Minibinder mutations against anhydro-N-acetylmuramic acid kinase

The surface that this binder covers on its target, a protein annotated as a gammaproteobacterial anhydro-N-acetylmuramic acid kinase, is mostly the exposed face of a helix, bordered by loops and a short stretch of strand. The 76-residue minibinder lays two helices against it. All structures and binding outcomes here are computational estimates, and none has been tested experimentally.

Target sequence: MLPQPQLETKRLVLRPFTLSDSEIVAKLAGDKRITDMTANIPHPYELNMAKTWIATHQAQWESGKGVVYAVTLKSDQQLIGTVSFPSIEEGVGVLGYWIGVPYWGNGYAFEASRTLVDFAKEHLGMKYLEVMHLEENQQSQSVIRKLGVEYTDTRTNRMQGKDRRVKYYRSAL

Starting binder: QNFDESSSDYRYLRLIVAPLVRIYRELAADASGDEKARFRQIFLNSFEQVFGDRFRRKDGDLFEYFKEVLRERLNQ

Predicted complex (target, then binder):
């Protein structure tokens, strides 16, 4: 199995996480503004949760069922977030991402997502892109619009004991 | 339970469990019994959180099987 390749953008390096990233992941992902907008990140978010999450990434890559990238700045190698396909099934990739709150407003989520989507189309056999976000998450909506993914419907999902409204998007690549 | 061990989902969940056990053992090497118990619960909760929604809809019995495999391995 080939190692997971590093990807580059104008301002970013997308690389696999290592366990040394765990403290920064826990700090950034643990901000309530991220956990409130992300269905799968508990609050409080603890260091060992970050370590266990990172530990799953190699198996995702090796199986072809997912891929996870740390998003870092080229300028100082600072870890600022993640972009991933937590699910790749039968040519359909589900996109996920978050950017740490101090780094919002710079277009990093779109820049990273565009590059990962192109990589998956060219190298991972991805034929469809799916994205979803909580209805109130306007930042995700902007990224999805820029990616050009078509709105399909809004659904009610049961998440952590609550009904949440989730917007779904899908486009052929 | 009769699971198809050649299925891609079976193989994938098995591949996930091994590194979780390894990382737990490294973290817990010098931990007290109370700390070990807390670490085990964090690892089980993280497995549930990362994979539970995806796999419970597909094959909840398979997911529960590997959650129990993880629990048993963490107690060794």
């Amino acid at each position: 199995m080939l190692p997971q390749p590093q990807l580059e953008t104008k301002r970013l390096v997308l690389r696999p996480f290592t366990l040394s990233d765990s403290e920064i992941v826990a700090k950034l992902a643990g901000d309530k503004r991220i956990t409130d907008m992300t269905a799968n990140i508990p609050h409080p978010y603890e260091l060992n949760m970050a370590k266990t999450w990172i530990a799953t990434h190699q198996a995702q890559w090796e199986s072809g069922k997912g891929v996870v990238y740390a998003v870092t700045l080229k300028s100082d190698q600072q870890l600022i977030g993640t972009v991933s396909f937590p699910s790749i099934e039968e040519g359909v990739g589900v996109l996920g991402y978050w950017i740490g709150v101090p780094y919002w407003g710079n277009g990093y989520a779109f820049e990273a997502s565009r590059t990962l989507v192109d990589f998956a189309k060219e190298h991972l056999g991805m034929k469809y892109l799916e994205v979803m976000h909580l209805e109130e998450n306007q930042q995700s909506q902007s990224v999805i619009r820029k990616l050009g993914v078509e709105y399909t419907d809004t659904r009610t999902n049961r998440m952590q004991g609550k009904d949440r409204r989730v917007k779904y998007y899908r486009s052929a690549l | 339970q009769n699971f198809d061990e050649s299925s891609s989902d079976y193989r994938y969940l098995r591949l996930i469990v091994a590194p979780l056990v390894r990382i737990y053992r490294e973290l817990a090497a010098d931990a007290s019994g109370d700390e070990k118990a807390r670490f085990r619960q964090i690892f089980l909760n993280s497995f549930e959180q990362v994979f539970g929604d995806r796999f419970r809809r597909k094959d909840g019995d398979l997911f529960e099987y590997f959650k129990e495999v993880l629990r048993e391995r963490l107690n060794q």

Each mutation is made in the binder and judged against the incumbent, the best design so far, which at first is the starting binder.

1. R54E is predicted to weaken binding. In helix 2, R54 forms a salt bridge with target E89, hydrogen-bonds to the backbone of P86 and rests against S87, although it lies near the positive K65. Glutamate reverses the charge and cannot donate that hydrogen bond, a possible cost, but the mutant cannot be placed reliably on the target.

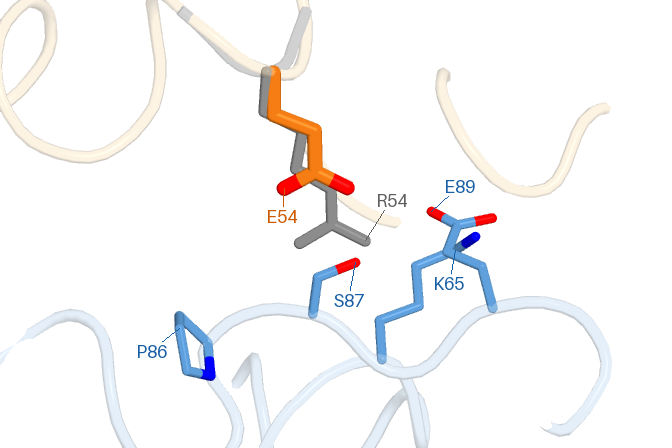
R54E overlaid on the earlier pose, with the old side chain gray, the new one orange and target K65, P86, S87 and E89 blue. Dashes in these pictures mark polar contacts in a single prediction; only those that persist from model to model count as bonds in the text.

2. L15F also weakens predicted binding. L15, in helix 1, only grazes target A59. With no dependable model of the mutant complex, that faint contact does not explain the loss.

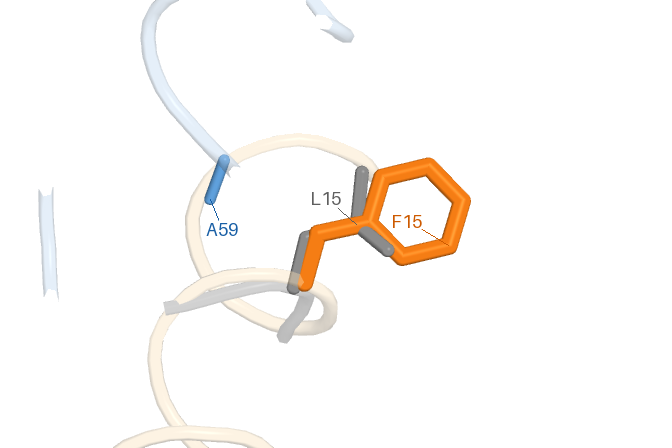
L15F beside target A59.

3. With I42R, binding is expected to weaken. I42, in helix 2, sits against target N48 and M49. A long, charged side chain may be a poor substitute for this compact nonpolar one, though the arginine's placement is uncertain.

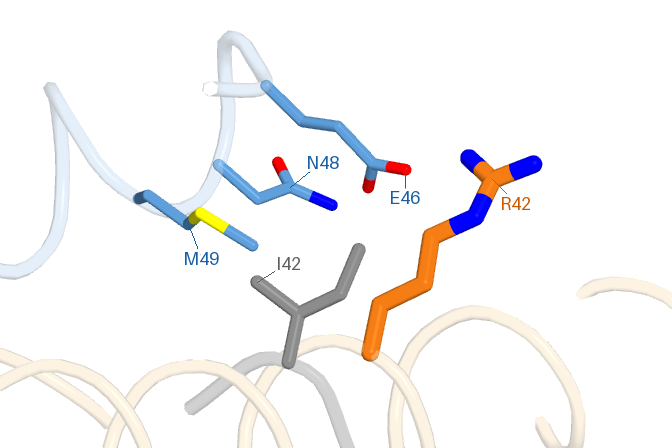
I42R with target E46, N48 and M49.

4. R54T weakens computed binding and leaves the binder's position in doubt. Threonine is uncharged and probably too short to reach target E89 and the P86 backbone as arginine does.

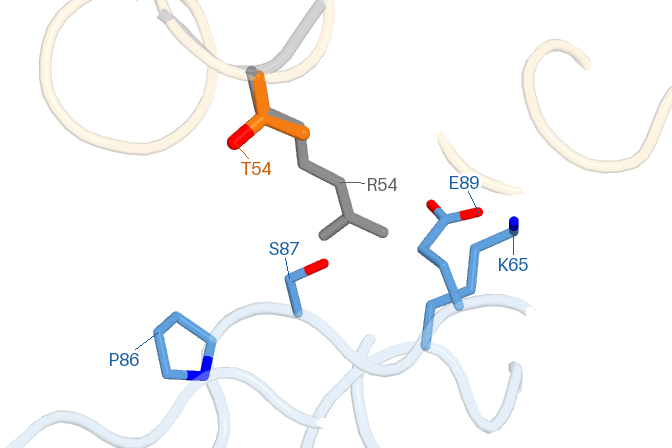
R54T overlaid on the earlier pose, near target K65, P86, S87 and E89.

5. R54A is predicted to weaken binding too, again without a trustworthy complex. Since acidic, polar and small nonpolar replacements all lose ground, this incumbent appears to depend on the arginine's interactions at the target strand.

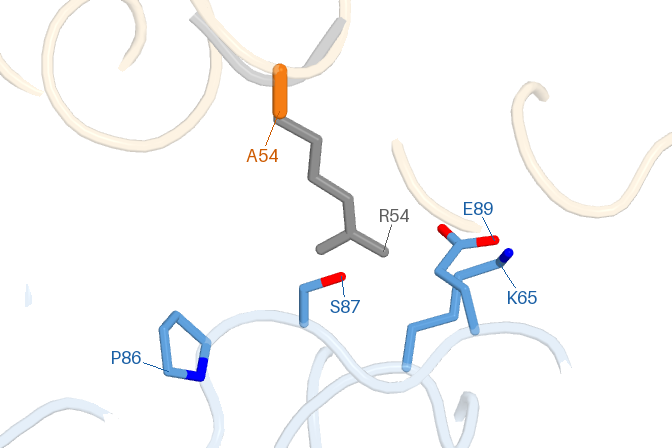
R54A superimposed on the earlier pose, with target K65, P86, S87 and E89.

6. For Y12Q, the prediction is weaker binding. The tyrosine in helix 1 lies across target A59, Q60, S63 and K65. No reliable pose emerges for glutamine, which presumably cannot supply the ring's broad surface.

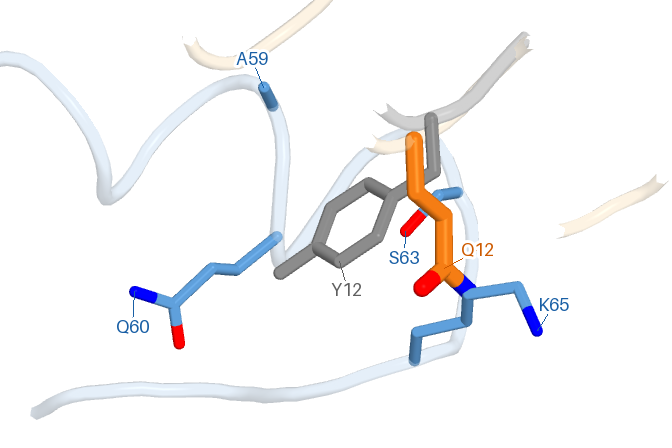
Y12Q overlaid on the earlier pose, beside target A59, Q60, S63 and K65.

7. P19A is predicted to strengthen binding greatly. Both proline and alanine merely brush target A55, but neighbouring binder L20 gains a contact with target T56. Proline lacks the amide hydrogen needed for a helical hydrogen bond, so the likely benefit is a more regular helix 1. This mutant becomes the incumbent.

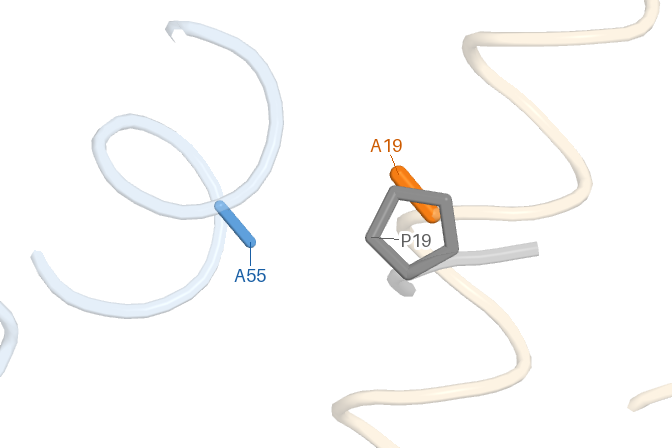
P19A next to target A55.

8. R54T, now on the P19A background, sharply weakens predicted binding. Arginine's links to target P86, S87 and E89 disappear, and threonine makes no consistent contact in their place. The binder evidently still relies on this end of the interface.

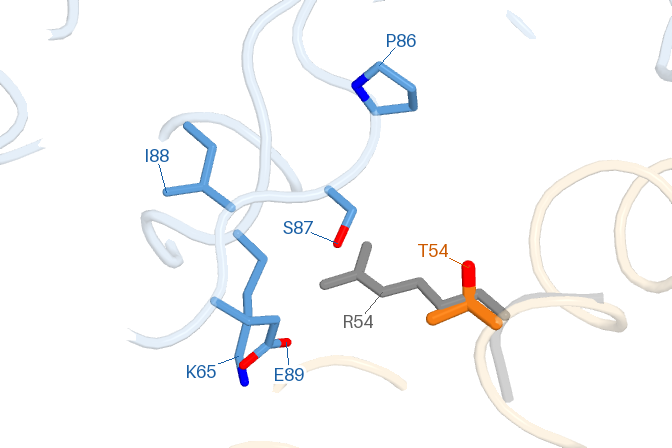
R54T with target K65 and P86 through E89.

9. I42L is expected to weaken binding. Leucine meets the same target residues as isoleucine, N48 and M49, so the contacts do not account for the difference. Isoleucine's branching nearer the backbone may fit better.

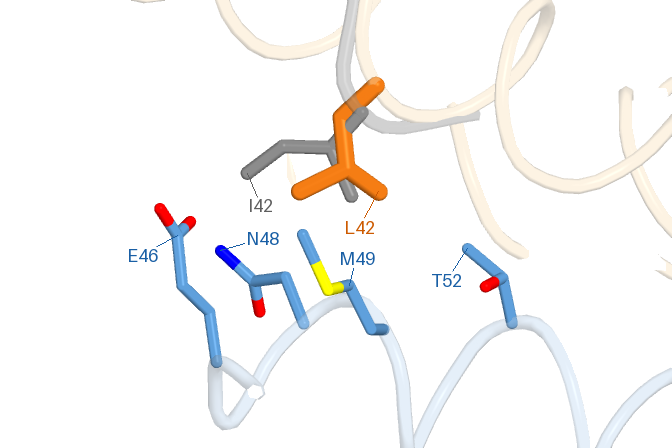
I42L among target E46, N48, M49 and T52.

10. Y12H weakens modelled binding by a wide margin. The incumbent's tyrosine covers target Q60, S63 and K65, whereas the mutant has no well-defined bound position. Together with Y12Q, this suggests that a smaller polar side chain is insufficient, even an aromatic one.

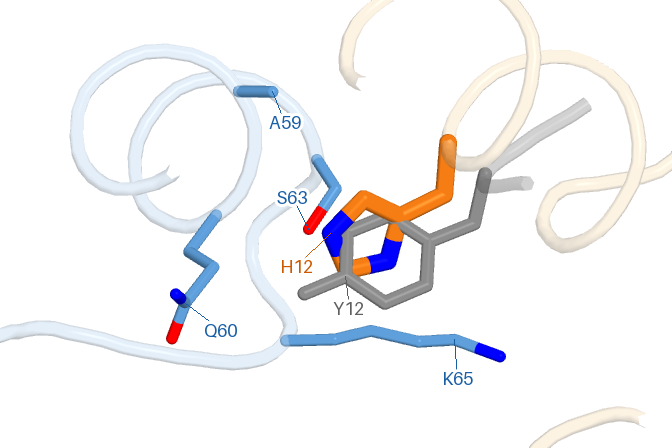
Y12H with target A59, Q60, S63 and K65.

11. With S8Y, predicted binding is much weaker. S8, in helix 1, hydrogen-bonds to target K65. Tyrosine carries its hydroxyl much farther out and may crowd the site, though the mutant complex is too uncertain to confirm this.

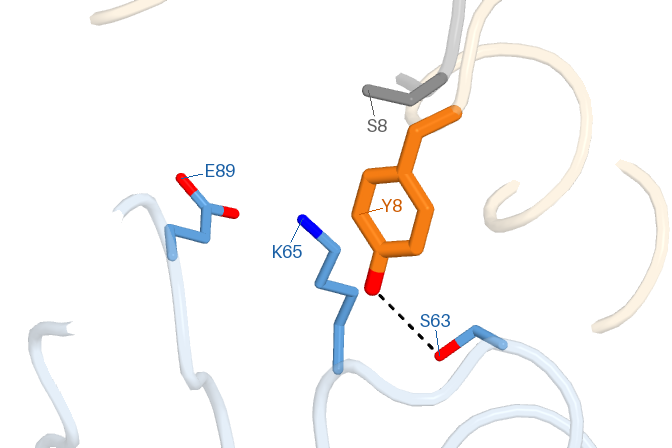
S8Y near target S63, K65 and E89.

12. F43A is predicted to strengthen binding substantially. F43, in helix 2, presses on target T52, which alanine hardly reaches. Binder I23 and I42 now pack against T52 while L20 and S46 cease to, and binder L27 moves from target K51 to N48. Removing the bulky ring seems to let both helices settle differently. The incumbent is now P19A/F43A.

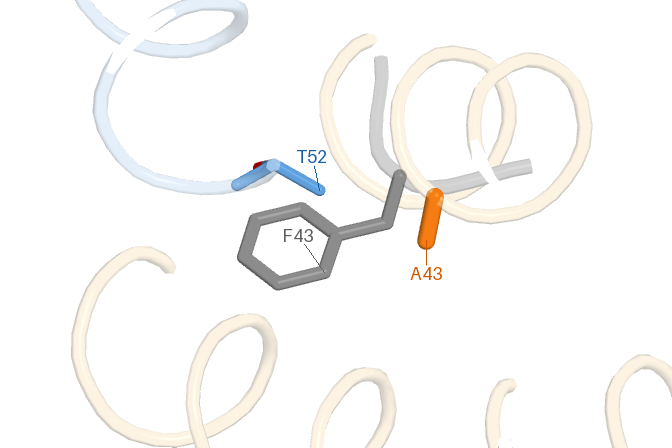
F43A beside target T52.

13. V50Q strengthens computed binding. Valine in helix 2 only skims target T56, while glutamine hydrogen-bonds to it and lies against W53. Binder R54 also gains hydrogen bonds to target S87 and the K65 backbone, plus packing with E89. These additions apparently outweigh the loss of binder I16's contact with target A59 and binder Q49's hydrogen bond to the target N40 backbone. V50Q joins the incumbent.

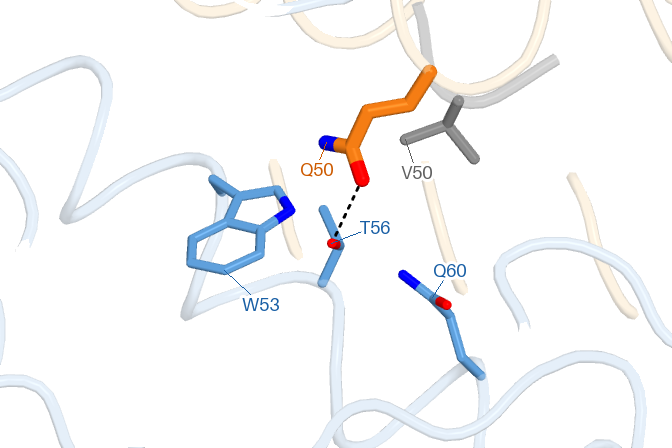
V50Q with target W53, T56 and Q60.

14. I23K is expected to weaken binding. In helix 1, I23 nestles among target L19, T52 and A55. Lysine keeps L19 and A55 but loses T52, and its charge probably suits this largely nonpolar patch poorly.

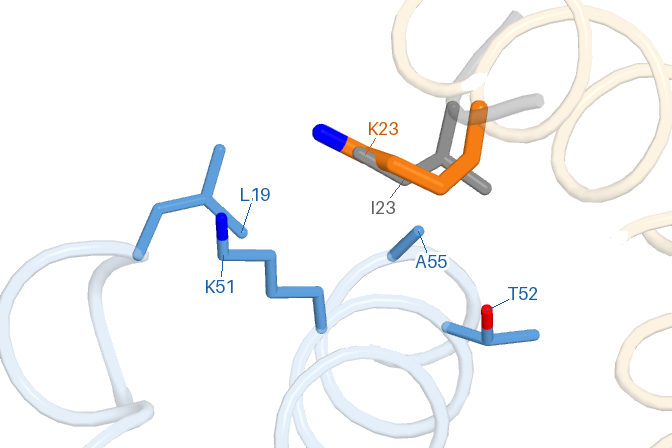
I23K among target L19, K51, T52 and A55.

15. R54E, made in P19A/F43A/V50Q, leaves predicted binding about the same. Glutamate retains a hydrogen bond to target S87 but gives up the backbone bonds and salt bridge, and faces the like-charged E89. The contacts do not explain this tolerance. Perhaps the improved interface elsewhere makes R54 less important than it is in mutant 1. The incumbent keeps arginine.

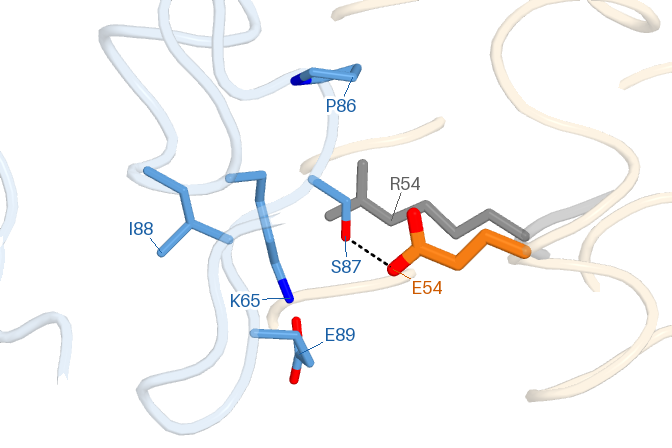
R54E with target K65 and P86 through E89.

16. K58R makes little difference to computed binding. Either side chain reaches from helix 2 to form a salt bridge with target E89 while lying near the positive K65. Arginine adds packing against E89, possibly offset by binder R54 now also lying near K65's charge. K58 stays.

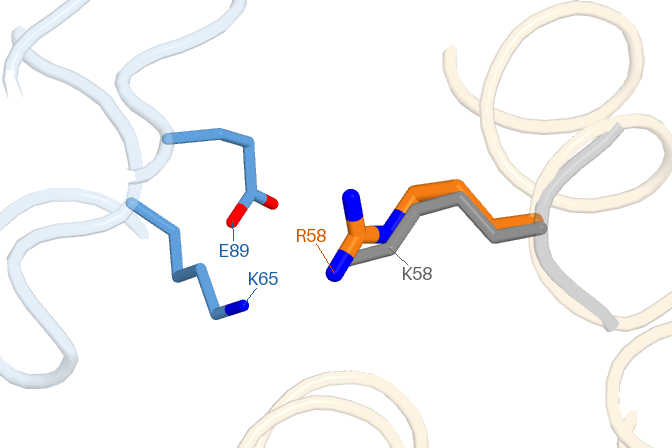
K58R near target K65 and E89.

17. With I16E, modelled binding is essentially unchanged. Isoleucine in helix 1 lightly touches target T56, A59 and Q60, and glutamate sits more closely against the first two. Binder Y12 gains target A59, while binder Q50 trades packing against W53 for T56. These shifts seem to balance, and the mutation is not kept.

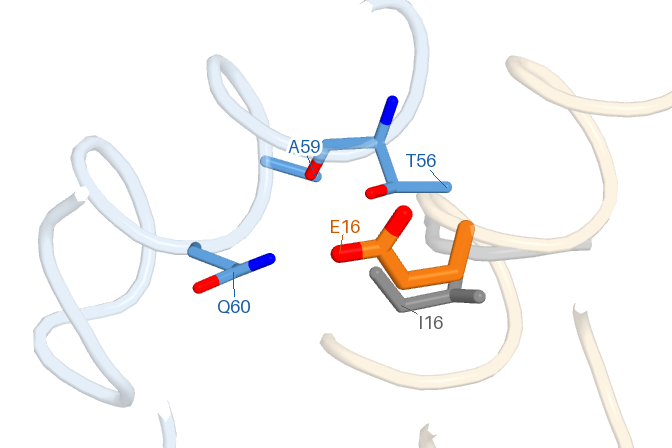
I16E with target T56, A59 and Q60.

18. A19K is predicted to leave binding much as it is. Alanine grazes target A55 and T56, lysine grazes A55, Q58 and A59, and binder L15 picks up a contact with A59. Both residues suit a helix, supporting the inference that P19A helps by removing proline. The incumbent stands.

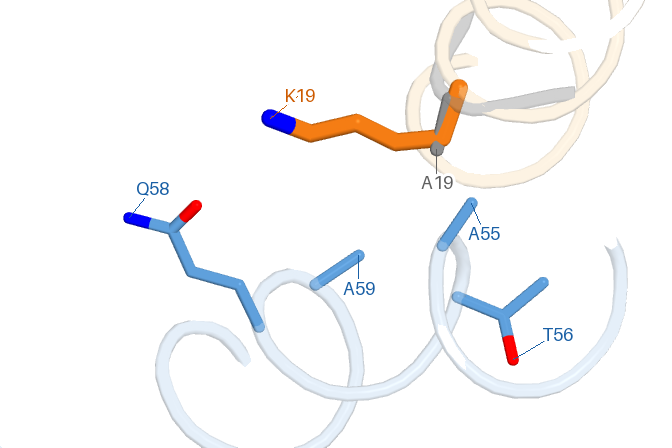
A19K beside target A55, T56, Q58 and A59.

The best design overall is mutant 13, P19A/F43A/V50Q. Its interface is modelled with confidence, and it is predicted to bind far more strongly than the starting binder.

Final binder: QNFDESSSDYRYLRLIVAALVRIYRELAADASGDEKARFRQIALNSFEQQFGDRFRRKDGDLFEYFKEVLRERLNQ

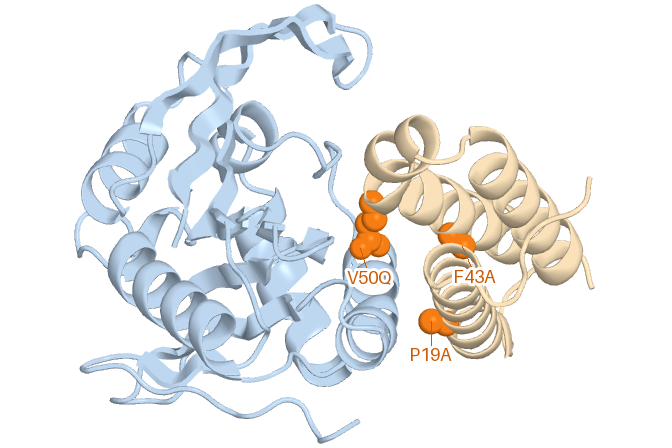
The final complex, with the target pale blue, the binder pale orange and the side chains of P19A/F43A/V50Q as orange spheres.

Against this target, the predictions favor nonpolar packing around target T52, with isoleucine at binder positions 23 and 42, flanked by L20, L27 and F39. They prefer a small residue at 43, a helix-compatible one at 19, and glutamine at 50 to reach target W53 and T56. Near target K65, they favor the binder's broad Y12 ring and small, hydrogen-bonding S8.

Modelled salt bridges line the edges, joining binder D9 to target K65, R38 to target E46, and R54 and K58 to target E89. Arginine is the safest choice at 54, although the best design tolerates glutamate there and at 16. The predictions disfavor proline at 19, large rings at 8, 15 and 43, smaller polar residues at 12, positive charge at 23 or 42, and even leucine at 42.